# A nanobody against the helical face of a Roadblock/LC7 protein

How do you grip a surface that is partly greasy and partly charged? That was the problem posed by this bacterial Roadblock/LC7 domain-containing protein. Its helices offered small alanines and larger aliphatic side chains interspersed with glutamates, arginines and lysine, so a binder had to cover the nonpolar patches while accommodating the charges beside them.

The target sequence: MGQGNLILREREYEAFQSVLRKLLSEAYAKVVFLVDKNGTLLASAGQTERFDTTSLASLAAGNIAATGGLANLIGEKEFSILFHEGERDNMHISVVADRLILVVIFDRRSSVGLVRLRVRRVSMELETILAAVLEDAGGEAGVIEELTEDDIESLFK

The starting nanobody: QVQLVESGGGLVQAGGSLRLSCVVSGSNFSESGYGWYRQAPGKQRELVAAITNGDVALYVDSVKGRFTISKDNAKKTVYLQMNSLKPEDTADYFCNLITVANRRGGVWGQGTQVTVSS

Co-folded model of the target and the binder:
């Protein structure tokens, strides 16, 4: 949880984007976005001009964290799915691989049932991409491509 | 239990091509993500390419544009097409499922050796 920020290279970002665009289309969603549990927006697709996804990402992470107290009171570690029903728009929030938060905003052109189904399929893809991110970040020599243009040698010189 | 059988390695001149295959059994192939890893002498095994259950692929920078990962659900096989090979690509190549779990005690195949000569 406090393992530091995820650092996405262009390849992981594009992979997350591809998965989010697929979810947006298949779930008939207005906007979808992916958040690190620390509240950092990782990727988004859809009506991002209408929805302030940066602010929503921070609040969604806070929402998951805040309901942890309720979960603990009934013997749960956390709630992995939250659903907020509005008069027009609905928000489905889910935790993926104990690290990512996936948010889907949709209206009556879709349903919570369809969104749940599509989110389940996409969550496995997101886990695969996350594992690739963590493999690069966790390797002692595996940060080579990330550090080439920042040039560790230039910082030493 | 998952079993992985890599093949297709060999000796090739720099600039050449190889196609690696990985036949997977004992898993729900179409529902899993897979990766190709390589291990050069004296180095740790490292991820080279990954593909999601939905066919989204990613590559480490050193192979991007040269290598292509793909899969065939009907044959339960993961492929790595390697083009424009360089001597630094010399390694044992392995495939496996990709998970976030930090346990690395999973089952590995015997791998397939790729040697690129100049």
């Amino acid at each position: 949880m406090g393992q530091g920020n995820l650092i996405l290279r262009e390849r992981e970002y594009e992979a997350f984007q591809s998965v989010l665009r697929k979810l947006l289309s298949e779930a008939y969603a207005k906007v979808v976005f992916l958040v690190d549990k620390n509240g950092t927006l990782l990727a988004s697709a859809g009506q991002t001009e209408r929805f302030d996804t940066t602010s929503l990402a921070s609040l969604a992470a806070g929402n998951i964290a805040a309901t942890g107290g309720l979960a603990n009171l009934i013997g749960e570690k956390e709630f992995s799915i939250l659903f907020h029903e509005g008069e027009r728009d609905n928000m489905h929030i889910s935790v993926v691989a104990d690290r990512l938060i996936l948010v889907v905003i949709f209206d009556r052109r879709s349903s919570v049932g369809l969104v749940r189904l599509r989110v389940r399929r996409v969550s496995m893809e997101l886990e695969t991409i996350l594992a690739a991110v963590l493999e690069d970040a966790g390797g002692e020599a595996g940060v080579i491509e990330e550090l080439t243009e920042d040039d560790i040698e230039s910082l030493f010189k | 239990q998952v079993q992985l059988v890599e093949s297709g390695g060999g000796l090739v001149q720099a600039g050449g091509s190889l196609r690696l295959s990985c036949v997977v059994s004992g898993s729900n192939f179409s529902e899993s993500g897979y990766g190709w890893y390589r291990q050069a002498p004296g180095k740790q095994r490292e991820l080279v390419a990954a593909i999601t259950n939905g066919d989204v692929a990613l590559y480490v920078d050193s192979v991007k544009g040269r290598f292509t990962i793909s899969k065939d659900n009907a044959k339960k096989t993961v492929y790595l097409q390697m083009n424009s090979l360089k001597p630094e690509d010399t390694a044992d190549y392995f495939c496996n499922l990709i998970t976030v779990a930090n346990r690395r005690g999973g089952v590995w195949g015997q791998g397939t050796q790729v040697t690129v000569s100049s």

Numbering ran sequentially along each chain, without an antibody scheme. All the structures and binding outcomes were predictions, with no affinity measurements behind them.

In the starting model, the binder's CDR2 bridged the target helix carrying Ala15 and Val19 and the one carrying Glu125 and Ile129. CDR3 lay along the latter, between Glu127 and Leu134. Each variant was made from the best design so far, the incumbent, and compared with it.

## CDR2 and the loops beside it

The complex with the L58F variant was predicted to be far less tight than the starting one. The binder's Leu58, in CDR2, had rested against the target's Ala15, Ile129 and Ala132. With phenylalanine there, no reliable pose emerged, leaving no contacts to explain the loss, and the change was dropped.

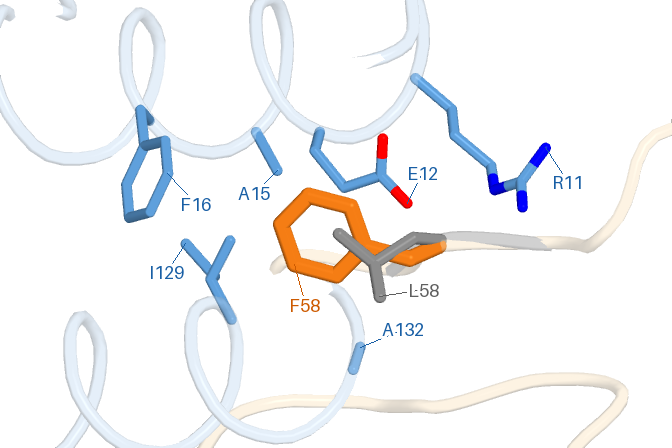
L58F laid onto the earlier pose near target Ala15, Ile129 and Ala132, with the old side chain gray, the new one orange and target residues blue. These views use one predicted model apiece and draw its polar contacts as dashes; the text follows the consensus of the predictions, so the two can differ.

L58I in CDR2, together with I98T in CDR3, strengthened predicted binding. Ile58 kept the target's Ala15 and Ile129 and exchanged Ala132 for Arg11, while the smaller Thr98 kept Thr128 but let go of Ala131. The branched isoleucine may have fitted better between the helices, but neither change could be credited alone. Both entered the incumbent.

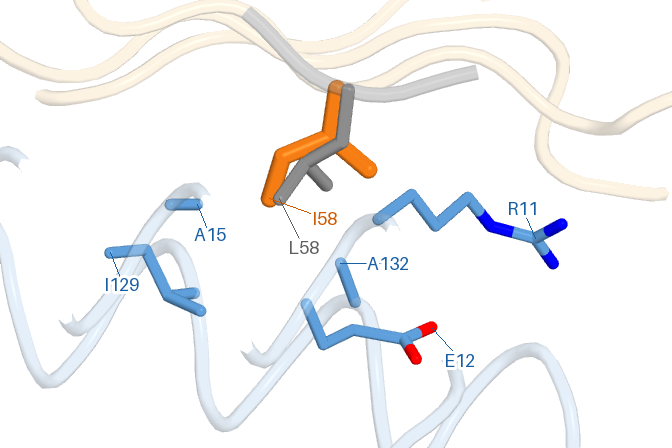
L58I beside target Arg11, Ala15, Ile129 and Ala132.

G33V and R104V on the binder: predicted binding was sharply down. Gly33 in CDR1 had only grazed the target's Thr128, and Arg104 in CDR3 had held no lasting contact. The variant could not be placed with confidence. Valine may have been too large for the glycine's place, though either change could have been responsible. Both were discarded.

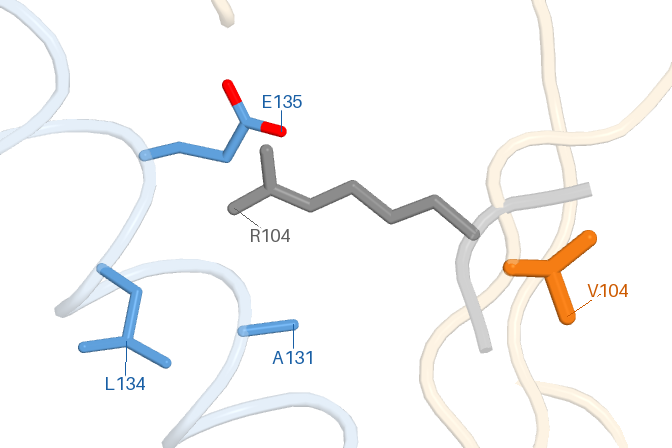
R104V laid onto the earlier pose, with target Ala131, Leu134 and Glu135.

## The CDR2 turn and its surroundings

The N53K variant was expected to bind far less tightly than the incumbent. The binder's Asn53 had hydrogen-bonded to the backbone of the target's Glu125. Lysine instead leaned on Met124, forming no salt bridge with the glutamate, and perhaps its long, charged chain suited this turn poorly. A new contact between binder Val100 and target Ala131 did not compensate.

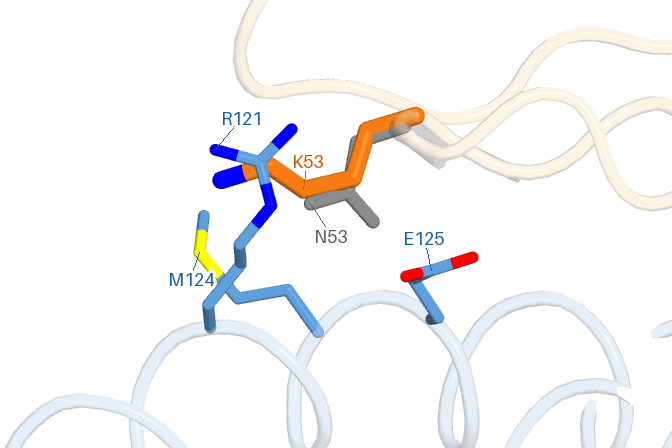
N53K beside target Arg121, Met124 and Glu125.

G33T in CDR1, paired with V56L in CDR2, greatly weakened modelled binding. The binder's Val56 had sat against the target's Ala15 and Val19, with Gly33 just brushing Thr128, and the variant gave no dependable pose. Both changes added bulk, so crowding was plausible, but its source could not be assigned.

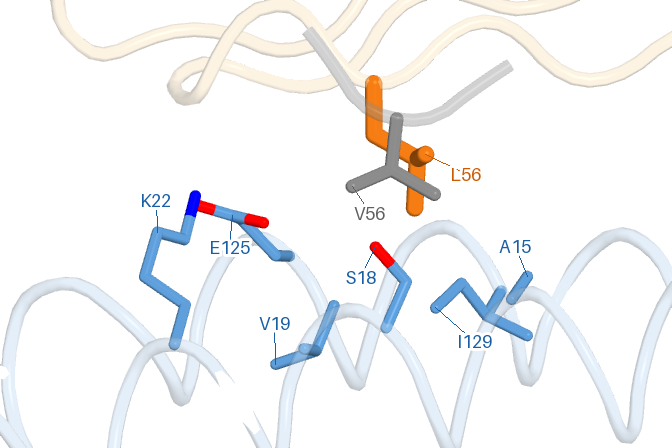
V56L with target Ala15, Ser18, Val19 and Lys22.

V56H alone on the binder: computed binding fell steeply. Histidine kept the target's Ala15 but lost Val19, and the backbone of binder Gly54 lost its hydrogen bond to target Lys22. A larger, polar ring apparently could not stand in for a compact hydrophobe without disturbing the turn, so valine stayed.

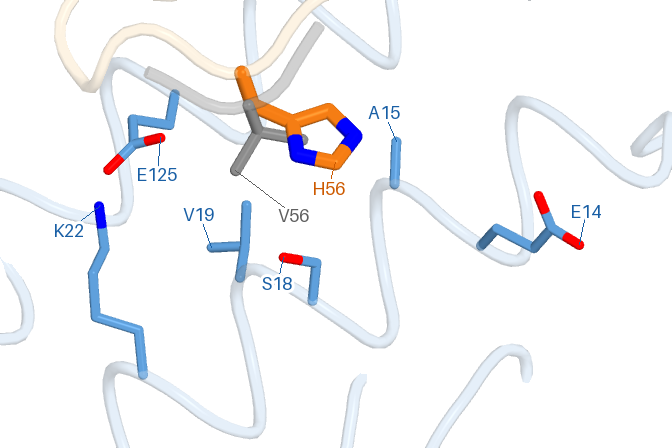
V56H with target Ala15, Ser18, Val19 and Lys22.

The Y59F variant was predicted to bind about as tightly as the incumbent. This CDR2 residue hydrogen-bonded to the target's Arg11 through its backbone, so removing the side-chain hydroxyl left that bond intact. Binder Val100 also picked up target Ala131, to no evident advantage, and the change was not kept.

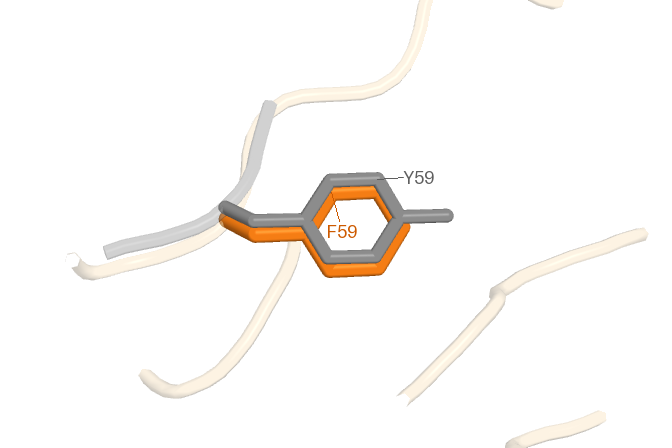
Y59F, with no target residue close enough to be drawn.

N53D, in the binder's CDR2, severely weakened predicted binding. Aspartate is almost the same shape as asparagine, but the hydrogen bond to the backbone of target Glu125 gave way to a negative charge close to that glutamate. Repulsion was the likely cost. In the framework, binder Leu47 also lost touch with target Glu135.

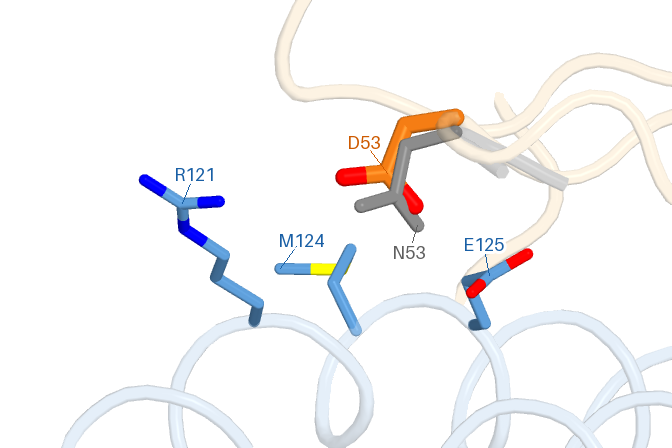
N53D beside target Arg121, Met124 and Glu125.

N53R on the binder: expected binding was far down. You might think that arginine would pair with the target's Glu125, whose backbone Asn53 had bonded to, yet no trustworthy pose was found. Taken with lysine, this suggested that a long, positive side chain was no answer to the nearby acid.

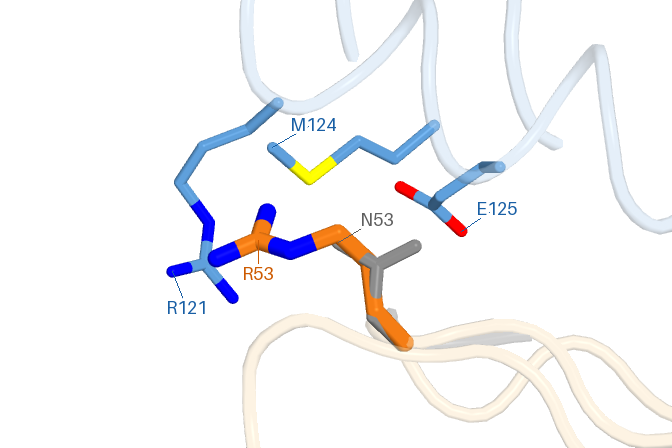
N53R laid onto the earlier pose, with target Arg121, Met124 and Glu125.

The complex with the E31K variant was modelled as much weaker than the incumbent's. Glutamate and lysine at this CDR1 position both only skimmed the target's Met124, but the pose moved and binder Val100 lost target Leu130. The local contacts did not explain this, although a charge reversal can act over a distance. Glu31 remained.

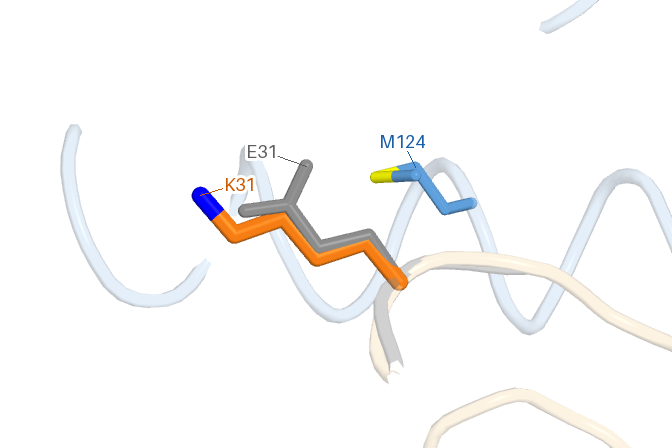
E31K near target Met124, with the old binder laid onto the new pose.

N53S, in the binder's CDR2, strengthened computed binding. Serine gave up asparagine's hydrogen bond to the backbone of target Glu125 and only lightly touched that residue and Met124, while binder Glu31 settled against Met124. So the bond had been dispensable, and a small, neutral side chain may have let the neighboring loops seat better. Ser53 joined the incumbent.

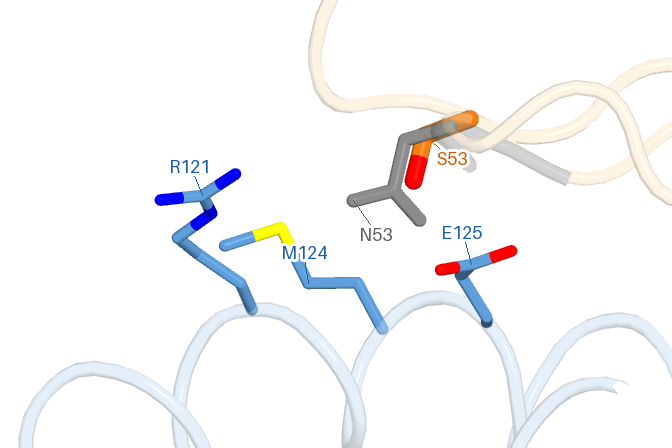
N53S beside target Arg121, Met124 and Glu125.

## The CDR3 and CDR2 footholds on the helices

T98L on the binder: predicted binding was up. Threonine at this CDR3 position had reached only the target's Thr128, whereas leucine also covered Ala131 and Ala132. Alanines leave shallow nonpolar space on a helix, which the longer aliphatic chain probably filled. Leu98 was carried forward alongside Ser53 and Ile58.

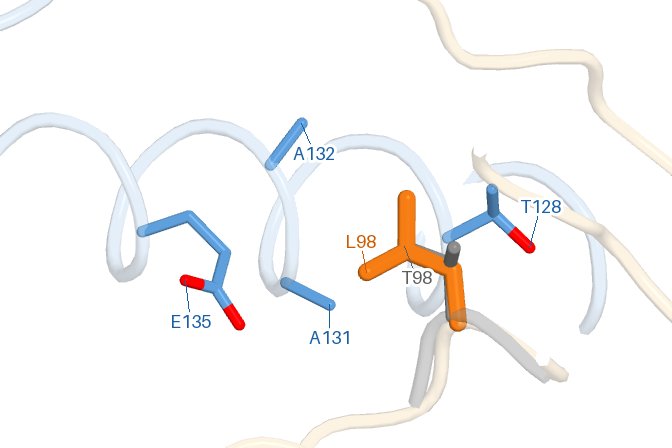
T98L against target Thr128, Ala131 and Ala132.

The G54Q variant was predicted to bind far less tightly than the incumbent. The backbone of the binder's Gly54 had hydrogen-bonded to the target's Lys22 and Glu125. Glutamine made no lasting contact, the pose shifted, and binder Glu31 left target Met124. Glycine can adopt backbone angles that other residues resist, and this CDR2 turn may have depended on that freedom.

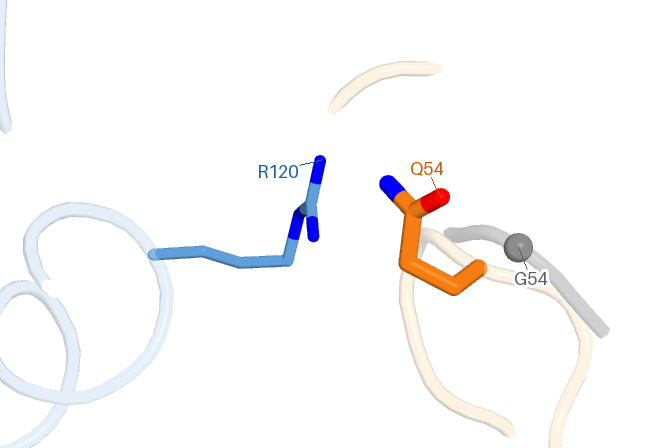
G54Q with target Arg120, the old binder laid onto the new pose.

L98Y and R104N, both in the binder's CDR3, greatly weakened expected binding. Tyrosine touched the same target residues as leucine, and position 104 stayed out of steady contact. The losses appeared in the framework, where Leu47 left the target's Ala132 and Glu135, and Asp61 lost its salt bridge to target Arg11. The larger ring may have propped the binder away, but its effect could not be separated from that of R104N. Neither was kept.

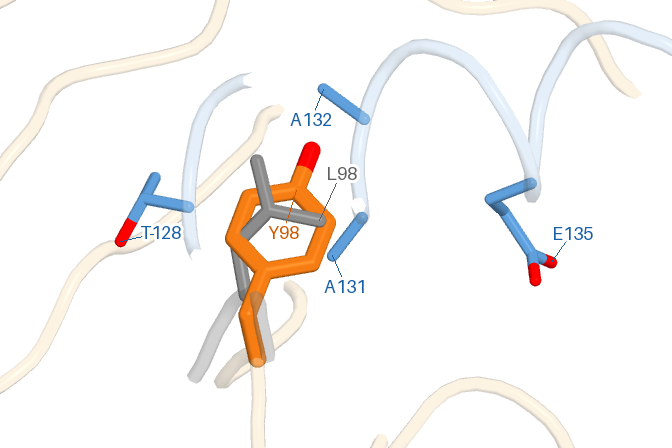
L98Y against target Thr128, Ala131, Ala132 and Glu135.

R104K on the binder: modelled binding was essentially flat. Lysine preserved the positive charge and, like arginine, found no steady partner on the target. The neighboring Arg103 gained contact with target Glu135 without a clear benefit, and the incumbent stood.

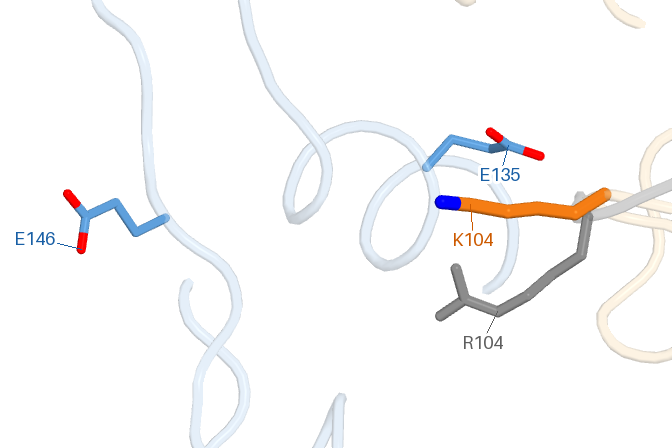
R104K with target Glu135 and Glu146.

The complex with the I58F variant was computed to be about as tight as the incumbent's. Phenylalanine kept the target's Arg11, Ala15 and Ile129 and added Ala132. However, binder Leu47 lost target Glu135 and the salt bridge from Asp61 to Arg11 disappeared, perhaps cancelling the gain, so Ile58 stayed. Recall that the same ring had fared very badly in the starting design. With positions 53 and 98 now different, its tolerance seemed to depend on the rest of the binder.

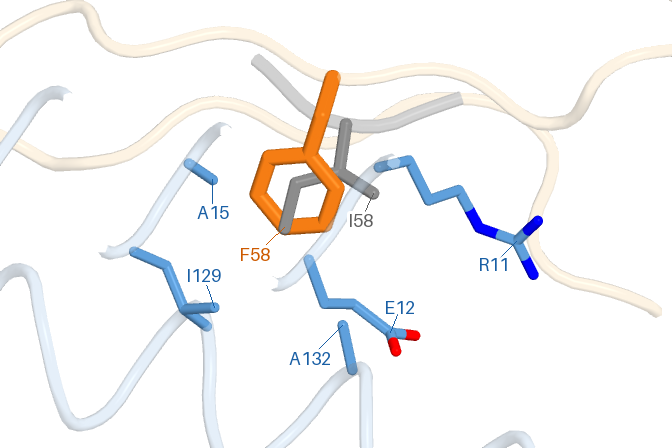
I58F beside target Arg11, Ala15, Ile129 and Ala132.

V100P, in the binder's CDR3, left predicted binding much as it was. Proline, which has no backbone NH, kept the packing against the target's Glu127, Leu130 and Ala131, but valine's backbone hydrogen bond to Glu127 and its contact with Leu134 were gone. Binder Arg103 gained a salt bridge with target Glu135, which may have offset those losses. Valine was retained.

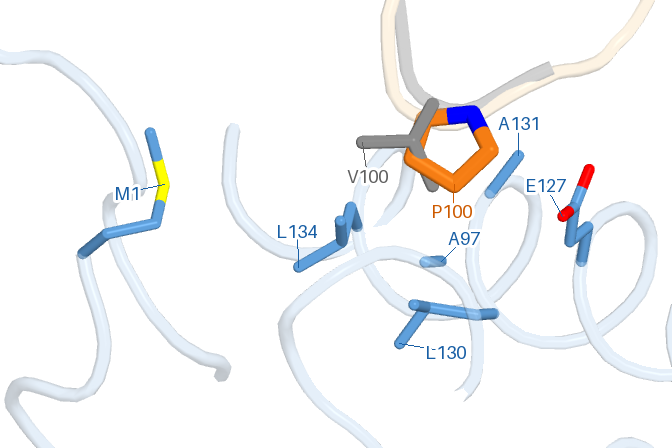
V100P with target Glu127, Leu130, Ala131 and Leu134.

## The interface as a whole

The best design carried N53S, L58I and I98L, the last reached by way of threonine. It had a confidently modelled interface and was predicted to bind far better than the start.

Its sequence: QVQLVESGGGLVQAGGSLRLSCVVSGSNFSESGYGWYRQAPGKQRELVAAITSGDVAIYVDSVKGRFTISKDNAKKTVYLQMNSLKPEDTADYFCNLLTVANRRGGVWGQGTQVTVSS

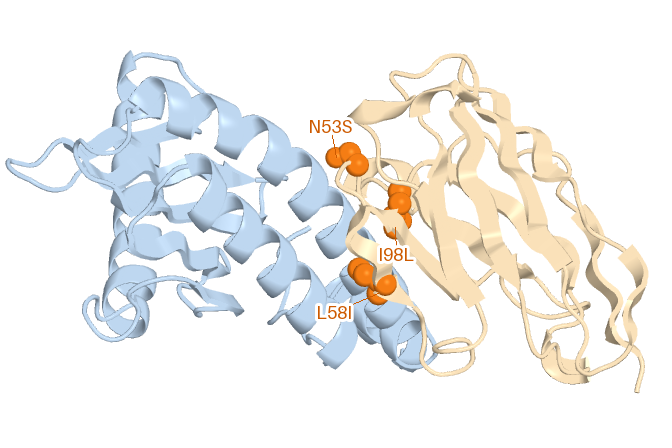
The whole final complex, with the target pale blue, the binder pale orange and the side chains that differ from the start as orange spheres.

So what did this target want? The predictions favored modest aliphatic side chains over its nonpolar patches: the binder's Val56 on Ala15, Ser18 and Val19, Ile58 between Ala15 and Ile129, and Leu98 across Thr128, Ala131 and Ala132. Val100 covered the stretch from Glu127 to Leu134, where proline served about equally well.

Around the target's Glu125, they favored a compact, uncharged CDR2 turn, with Thr52 and the backbone of Gly54 supplying hydrogen bonds and a small serine at 53. At the edges, binder Glu31 met Met124, Leu47 met Ala132 and Glu135, Asp61 paired with Arg11, and Arg103 bonded to the backbone of Leu134, though of these only Glu31 was varied.

The predictions argued against either charge at binder position 53, glutamine at 54, histidine at 56 and lysine at 31. Larger residues at 33 and tyrosine at 98 were suspect but never tried alone, and phenylalanine at 58 was at best neutral. What the models favored was snug nonpolar coverage that left the CDR2 turn and the framework contacts in place.